Client: The target is the bacterial flagellar biosynthesis regulator FlhF: MFNNPLKAYQAVESATLDGRALEASLLIKSAARMAAVQQNWDAPEREAMLDESLRYNLRLWTVFQAEMANKDNPIPAEIKRNLLSLSAFVDKRTFEAISYPEPAKLDILIAINRNIAAGLQPVSNSAVAP

The starting antibody Fv is: VH: EVKLQQSGAELARPGTSVKLSCKASGYILGFYILQWIKQRPGQGLEWIGAVLSAFEVLRFSQKFKGKATLTADKSSSTAYMQLSSLSSEDSAVYFCARDDYFLLGGGISGLAYWGQGTSVTVSA VL: DIVMTQSQKFMSTSIGDRVSITCKASQNVGNSVAWYQQKPGQSPKLLIYSASNRYTGVPDRFIGSESGTDFTLTISNMQSEDLADYFCQQNYSFPYAFGAGTKLELK

Co-folded model of the target and the binder:
């Protein structure tokens, strides 16, 4: 079944995740690294910068994926499922961008990170127990 | 099992530097936030800074910028803190401690694992 | 920077009492507050994480709670081994910060 990243993305965007500021900052840092490659696509070092930025983002999402599989993680099961689906899309798009580089392929990766980061806020509507 | 083993007590003269170590075992050092904490005799806990080296995160409290340098060596699984330009105000016990929280995880958001502390005494 | 204020430096208590130690954050930190116990000559020990969750092995008499930016550690049925220093810490946003600590003493 083809992943629907837009649906998973919108489901997570509409929920406030109870997290620490560090998670948001890492997502933003990774987005900024990818955006810098986009803005300097013709630079002689672009291939190395692209590889570095995509692998950083993949490492970050791999950590998220592992933690969402942790049964003790208090994030609601529906949110976990959507984040796991989004993680699978990140894997797929990263492979596509490495194999056939185009600056536009980074747009959705940057947007995903920025939106998840925006959803990470202190308290109030905390994650509900499954 | 997760363990943090700190280096032994330091006796130093004013104006010199010391380098403290915190050897981690039972986990991959760079994937968890390692924090450094100062405690002067009879005083409370002061946060110095933190390193999350797998993601190139290095942060300091303003008081310790320029005083403390934090590094990590993945091959030896050891974190280091260097204190420069030592004065009597630097005489304290210094702890390394690991946050158990692993990004967006259900882990424990708090310092579950502490080193035993390293005493630094600065005397004229 | 976020300041964590423990306004009570000392608290006198008796064995069996209910004791509440308070900590106020200078701004919203969500539930990202931890509580530590420290006895003389020892490293601090984690008691409570995420404002209200007991760490493994911590007795049920230790209860963490929050209301807005006010955080409370309550010890029901105080025991002699609970005589110690208690510190709160915000770990929401760098730089992290500890409260100044509260020492529990026998009356």
């Amino acid at each position: 079944m083809f992943n629907n990243p837009l649906k998973a993305y919108q489901a997570v965007e509409s929920a406030t995740l109870d997290g620490r500021a560090l998670e948001a900052s890492l997502l933003i840092k990774s987005a900024a690294r990818m955006a810098a490659v986009q803005q300097n696509w013709d630079a002689p070092e672009r291939e190395a910068m692209l590889d570095e930025s995509l692998r950083y983002n993949l490492r970050l999402w791999t950590v998220f994926q592992a933690e969402m599989a942790n049964k003790d993680n208090p994030i609601p099961a529906e949110i976990k499922r959507n984040l796991l689906s989004l993680s699978a899309f990140v894997d797929k798009r990263t492979f596509e961008a490495i194999s056939y580089p185009e600056p536009a392929k980074l747009d959705i990766l940057i947007a995903i990170n920025r939106n998840i980061a925006a959803g990470l806020q202190p308290v109030s509507n905390s994650a509900v127990a499954p | 099992e997760v363990k943090l083993q700190q280096s032994g007590a330091e006796l130093a003269r004013p104006g010199t530097s010391v380098k403290l170590s915190c050897k981690a075992s039972g986990y991959i050092l760079g994937f968890y936030i390692l924090q450094w904490i100062k405690q002067r005799p009879g005083q409370g806990l002061e946060w110095i800074g933190a390193v999350l080296s797998a993601f190139e995160v290095l942060r300091f409290s303003q008081k310790f910028k320029g005083k403390a340098t934090l590094t990590a060596d993945k091959s030896s699984s050891t974190a280091y803190m260097q204190l420069s330009s030592l004065s009597s105000e630097d005489s304290a016990v210094y702890f390394c401690a690991r946050d158990d929280y692993f990004l967006l995880g259900g882990g424990i958001s708090g310092l579950a694992y502490w080193g035993q502390g390293t005493s630094v005494t600065v005397s004229a | 920077d976020i300041v964590m204020t423990q306004s009570q430096k000392f608290m006198s208590t008796s064995i069996g009492d209910r004791v509440s130690i308070t900590c106020k954050a200078s701004q919203n930190v969500g539930n990202s507050v931890a509580w530590y116990q420290q006895k003389p000559g020892q490293s601090p020990k984690l008691l409570i994480y995420s404002a209200s969750n007991r760490y493994t092995g911590v007795p049920d008499r230790f209860i963490g709670s929050e209301s807005g930016t006010d955080f409370t550690l309550t010890i029901s049925n105080m025991q002699s081994e609970d005589l110690a220093d208690y510190f709160c810490q915000q770990n929401y946003s760098f730089p992290y910060a500890f409260g100044a600590g509260t020492k529990l003493e026998l009356k």

Consultant: Every structure and outcome here comes from computation, not laboratory measurement.

Client: Numbering each chain sequentially, with target residues unprefixed, the first candidate has valine in place of H:Phe55, phenylalanine in place of H:Tyr101, and tyrosine in place of both H:Leu103 and L:Asn91. How does it fare?

Consultant: It underperforms badly in silico. In CDR-H2, H:Phe55 lies against Leu26, Tyr56, Arg59, Leu60 and Val63, a patch valine may cover poorly. No reliable pose emerges, however, so blame cannot be assigned. The start remains the template.

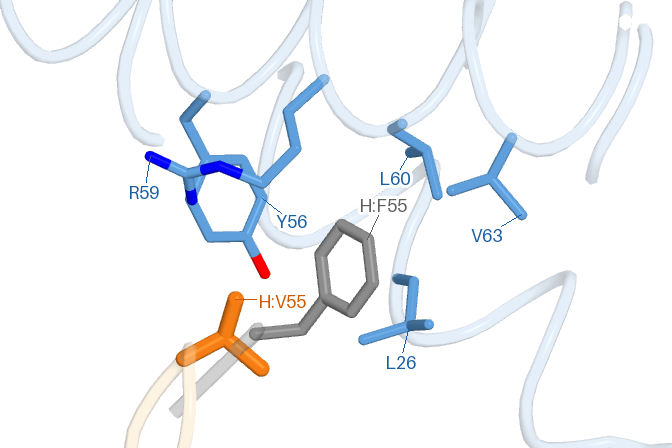
Valine (orange) in place of H:Phe55 (gray), overlaid on the earlier pose beside target Leu26, Tyr56 and Arg59 (blue). Throughout, dashed lines are the polar contacts of just the one model drawn; the text counts only contacts that most of the models share.

Client: What about leucine in place of H:Ile33, aspartate in place of both H:Ala54 and H:Glu56, and proline in place of H:Phe102?

Consultant: A predicted gain, making this the template. The pose shifts: in CDR-H3, H:Pro102 meets Arg20 and Glu23, whereas phenylalanine met Val63 and Glu67, and H:Tyr32 picks up Val63. H:Asp54 keeps the backbone hydrogen bond to Arg59, but H:Asp56 loses the Arg33 salt bridge and H:Leu33 only grazes Leu22. Proline's rigidity may help, though no substitution is isolated.

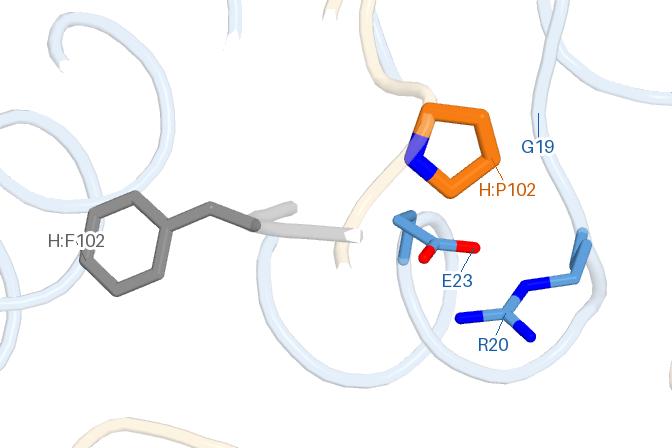
Proline in place of H:Phe102 near Arg20 and Glu23, with the old binder overlaid on the new pose.

Client: Arginine in place of H:Tyr32 and serine in place of H:Leu103?

Consultant: That underperforms in silico. In CDR-H1, H:Arg32 forms a salt bridge with Glu67 but gives up Val63. H:Ser103 trades Phe64 and Leu120 for Glu67 and a backbone hydrogen bond to Glu23. Here, polar gains may not repay lost hydrophobic packing.

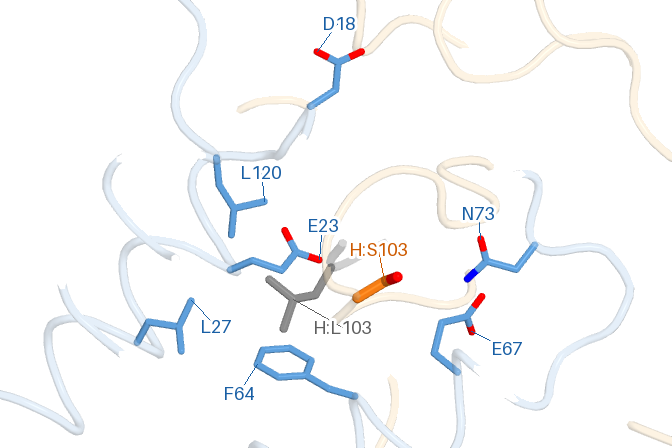
Serine in place of H:Leu103, with Glu23, Phe64, Glu67 and Leu120.

Client: Alanine in place of H:Asp54, leucine in place of L:Tyr49, and phenylalanine in place of both H:Gly106 and L:Tyr92?

Consultant: A large predicted loss. H:Phe106 reaches hydrophobic residues including Leu17, Ile75 and Leu83, but the pose shifts and framework position L:49 loses its hydrogen bond to Asp72. The other substitutions preserve their contacts. The added bulk may displace CDR-H3.

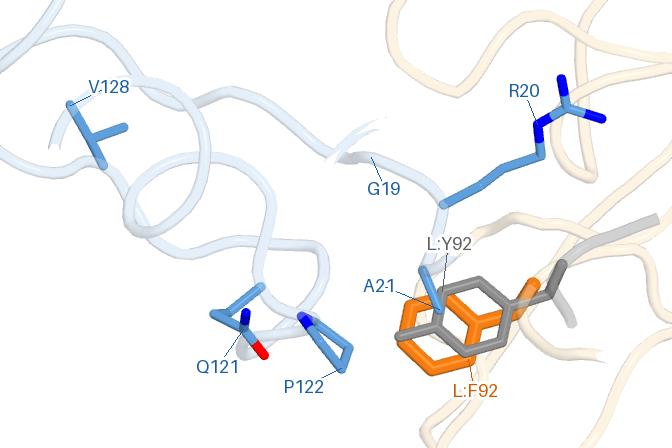
Phenylalanine in place of L:Tyr92, with Arg20, Ala21 and Pro122.

Client: Lysine in place of H:Phe55, threonine in place of H:Asp99, alanine in place of H:Pro102 and arginine in place of L:Gln27?

Consultant: This heavily underperforms in silico, with no dependable pose. Plausible costs are putting charge on the largely hydrophobic H:Phe55 site and removing the salt bridge from H:Asp99 to Arg20.

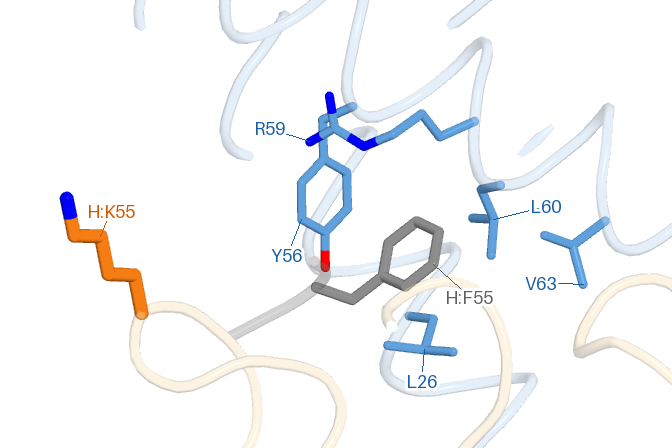
Lysine in place of H:Phe55, overlaid on the earlier pose beside Leu26 and Leu60.

Client: Proline in place of H:Tyr101 and threonine in place of H:Gly107?

Consultant: The result is a predicted loss. Within CDR-H3, proline keeps Val63 and Glu67 but lacks tyrosine's reach to Glu23 and Phe64, while threonine loses glycine's backbone hydrogen bond with Glu67. Either could matter.

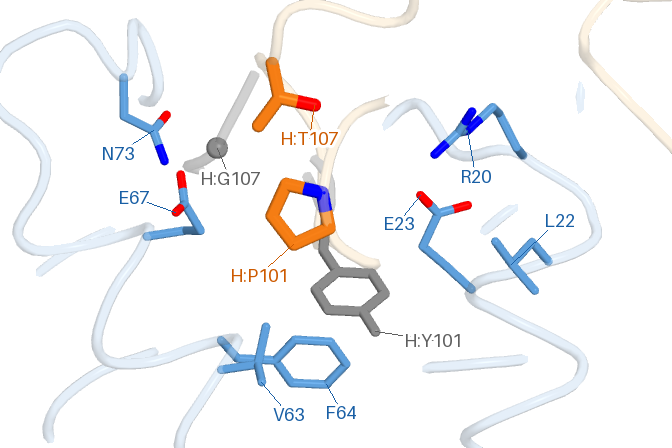
Proline in place of H:Tyr101 and threonine in place of H:Gly107, with Val63, Glu67 and Asn73.

Client: Isoleucine in place of H:Leu33, tyrosine in place of both H:Phe55 and H:Asp100, and methionine in place of L:Tyr92?

Consultant: The predicted loss is large. In the template, L:Tyr92 of CDR-L3 rests on Arg20, Ala21 and Pro122, and the H:Asp100 backbone bonds to Arg20. The new pose is too uncertain to show what goes, or whether position H:55 tolerates a hydroxyl.

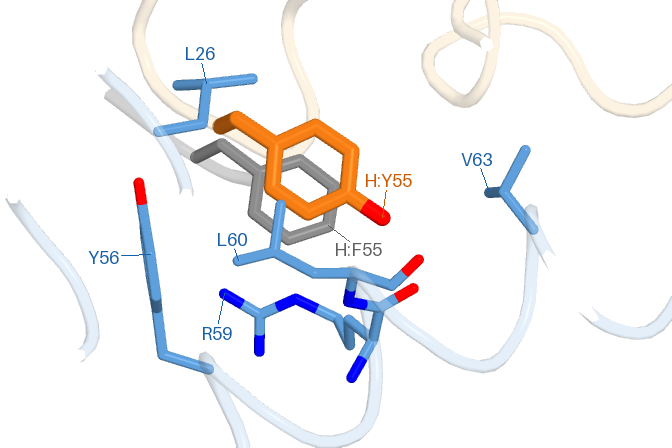
Tyrosine in place of H:Phe55, with Leu26, Tyr56 and Leu60.

Client: Arginine in place of H:Leu52, isoleucine in place of H:Asp56, proline in place of H:Asp100 and phenylalanine in place of L:Tyr92?

Consultant: It underperforms severely in silico, without a trustworthy pose. H:Leu52 in CDR-H2 sits against Leu26, an unlikely partner for arginine, and proline could distort CDR-H3, but both explanations are inferences.

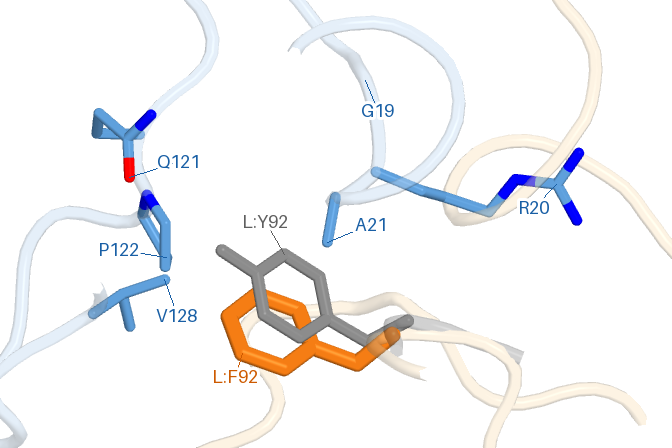
Phenylalanine in place of L:Tyr92, overlaid on the earlier pose beside Arg20 and Pro122.

Client: Methionine in place of H:Tyr101, asparagine in place of H:Leu104, isoleucine in place of L:Ser32 and serine in place of L:Tyr92?

Consultant: A large predicted loss, with a shifted pose. H:Leu104 nestles among Val12, Leu17, Met68 and Leu83, whereas polar asparagine merely brushes Leu22 and Glu23. H:Met101 moves toward Asp72, L:Ile32 swaps Arg20 for Gly19, and L:Ser92 scarcely reaches Ala21. Lost packing probably contributes.

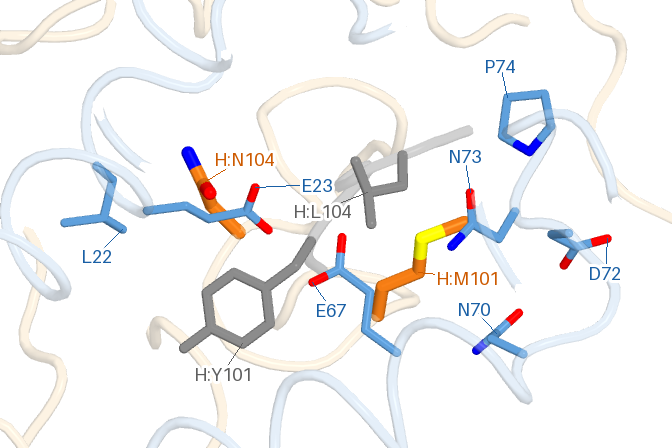
Methionine in place of H:Tyr101 and asparagine in place of H:Leu104 near Glu23 and Asp72, with the old binder overlaid on the new pose.

Client: Tyrosine in place of H:Phe31, aspartate in place of H:Tyr32, glutamate in place of H:Asp100 and lysine in place of L:Asn31?

Consultant: This candidate underperforms in silico. The pose shifts, CDR-H1 largely releases Arg59, Val63 and Glu67, and H:Glu100 finds no lasting partner. L:Lys31, like asparagine, only skims Asp18. Acidic H:Asp32 may be repelled by Glu67.

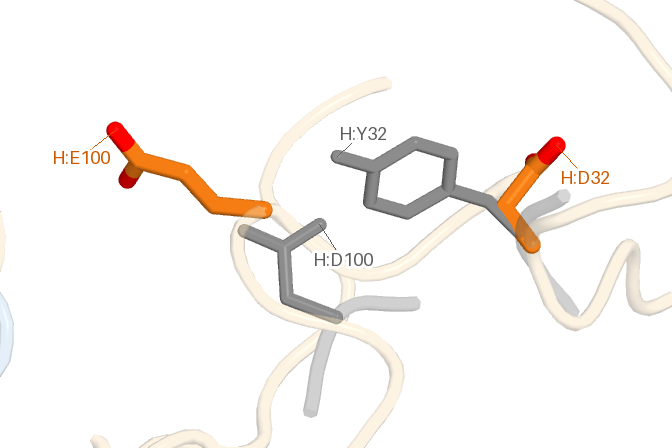
Glutamate in place of H:Asp100 and aspartate in place of H:Tyr32, with the old binder overlaid on the new pose.

Client: Isoleucine in place of H:Leu104 and arginine in place of L:Tyr49?

Consultant: That brings a predicted loss. Isoleucine touches Phe64 but leaves leucine's hydrophobic cluster and backbone bond with Asp18, while arginine loses the Asp72 hydrogen bond. Side-chain branching may matter at H:104, though the effects are inseparable.

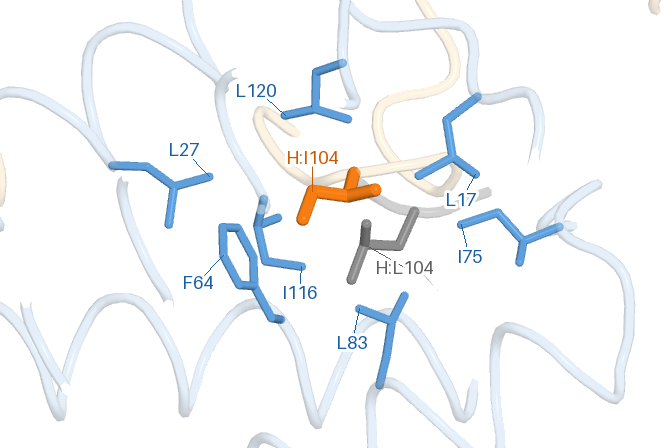
Isoleucine in place of H:Leu104, with Leu17, Phe64 and Leu83.

Client: Proline in place of H:Tyr101, serine in place of H:Leu103, aspartate in place of H:Ala112 and asparagine in place of L:Ser32?

Consultant: This outperforms in silico and becomes the template. H:Pro101 and H:Ser103 give up Phe64 but make backbone hydrogen bonds to Arg20 and Glu23, respectively. In CDR-L1, L:Asn32 exchanges Arg20 packing for a bond to the Gly19 backbone; H:112 stays off the target. The proline and serine each appear in an earlier losing candidate, so their value probably depends on accompanying substitutions.

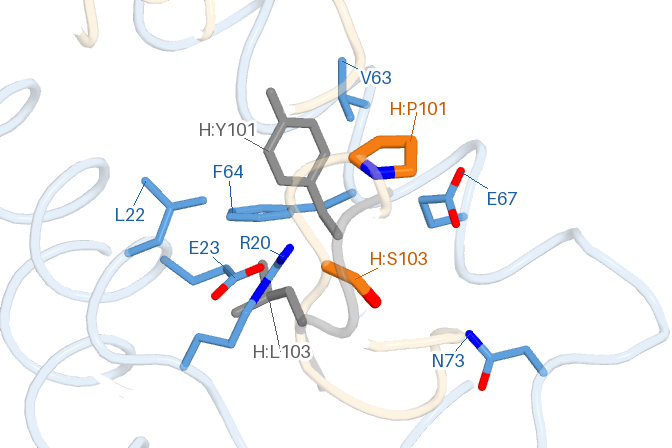
Proline in place of H:Tyr101 and serine in place of H:Leu103, with Arg20, Glu23 and Glu67.

Client: Threonine in place of H:Gly107 and lysine in place of H:Ile108?

Consultant: A predicted gain, and both enter the template. Neither old CDR-H3 residue holds a steady contact. Now H:Lys108 forms a salt bridge with Asp72, H:Thr107 grazes Arg20 and Glu23, and the H:Gly105 and H:Gly106 backbones bond to Asp18. Charge pairing and a better-seated loop could both contribute.

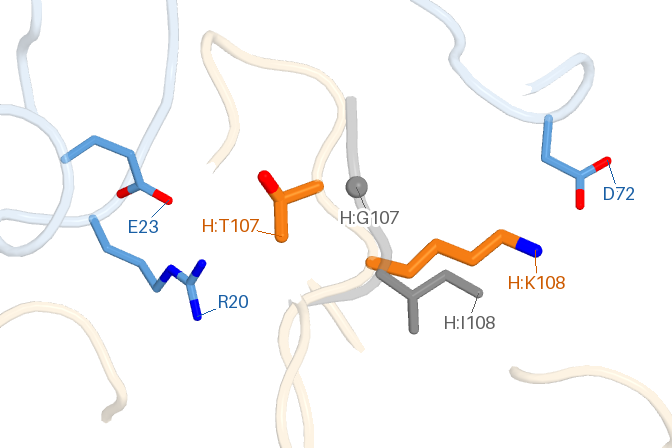
Threonine in place of H:Gly107 and lysine in place of H:Ile108, with Arg20, Glu23 and Asp72.

Client: Tyrosine in place of H:Leu52, asparagine in place of both H:Asp56 and H:Ser109, and threonine in place of L:Val29?

Consultant: It underperforms sharply in silico and adopts a different pose. H:Tyr52 leaves Leu22 for Arg59 and Val63, and the other substituted positions lose contact. In this template H:Asp56 pairs with Arg33, so neutralizing it may be costly.

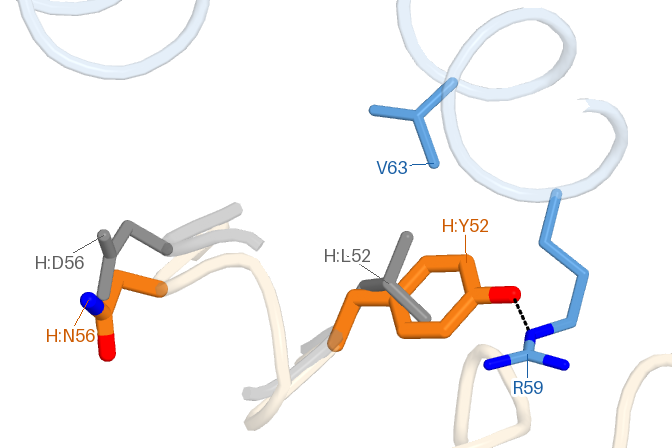
Tyrosine in place of H:Leu52 and asparagine in place of H:Asp56, with Arg59, Val63 and the old binder overlaid on the new pose.

Client: Asparagine in place of H:Phe31, isoleucine in place of H:Ser109, serine in place of L:Asn31 and arginine in place of L:Tyr96?

Consultant: A predicted loss. H:Asn31 abandons Arg59 and Val63, H:Ile109 loses a glancing Arg20 contact, and L:Ser31 drops the Asp18 hydrogen bond. L:Arg96 also brings positive charge near Arg20, probably causing repulsion.

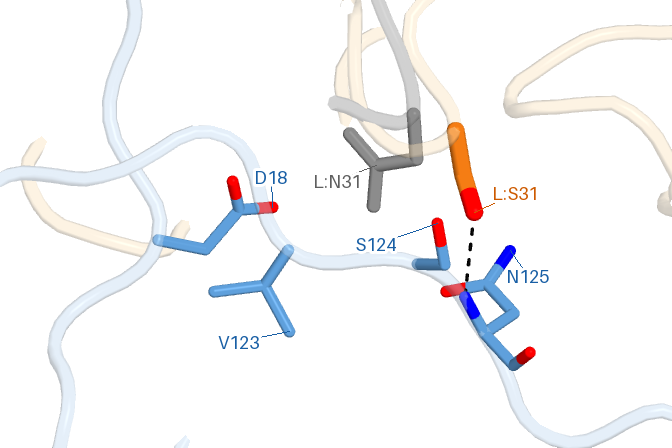
Serine in place of L:Asn31, with Asp18, Val123 and Asn125.

Client: Which design is best overall?

Consultant: The template carrying the second, twelfth and thirteenth candidates' substitutions, which far outperforms the start in silico and has a confidently predicted interface: VH: EVKLQQSGAELARPGTSVKLSCKASGYILGFYLLQWIKQRPGQGLEWIGAVLSDFDVLRFSQKFKGKATLTADKSSSTAYMQLSSLSSEDSAVYFCARDDPPSLGGTKSGLDYWGQGTSVTVSA VL: DIVMTQSQKFMSTSIGDRVSITCKASQNVGNNVAWYQQKPGQSPKLLIYSASNRYTGVPDRFIGSESGTDFTLTISNMQSEDLADYFCQQNYSFPYAFGAGTKLELK

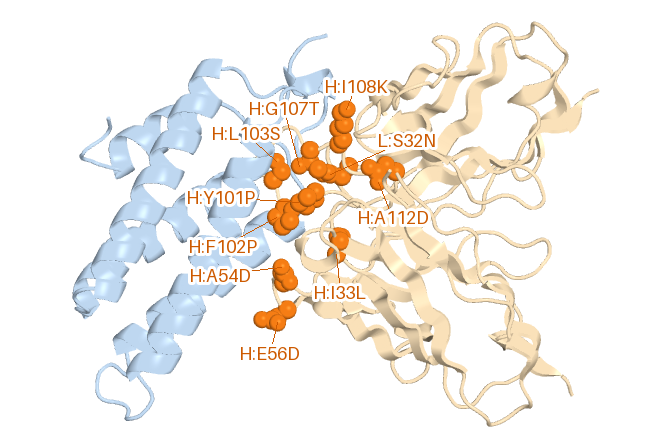
The final complex, with the target pale blue, the binder pale orange and side chains differing from the start as orange spheres.

Client: What does this target want from a binder?

Consultant: The predictions favor hydrophobic side chains against its helices: phenylalanines at H:31 and H:55 around Arg59 and Val63, aliphatic H:Leu52 and H:Val57 on Leu22, H:Pro102 against Leu26 and Phe64, and H:Leu104 among Trp61, Phe64, Leu83, Ile116 and Leu120. Aromatic L:Tyr92 covers Arg20, Ala21 and Pro122.

They also favor complementary charges, with acids at H:56 and H:99 for Arg33 and Arg20, and lysine at H:108 for Asp72. Compact CDR-H3 residues offer backbone hydrogen bonds to Asp18, Arg20 and Glu23, while asparagines at L:31 and L:32 engage Asp18 and Gly19.

They disfavor replacing H:Phe55, H:Leu104 or L:Tyr92, removing salt bridges, and adding positive charge at L:96. These lessons remain inferences, since every candidate combines substitutions.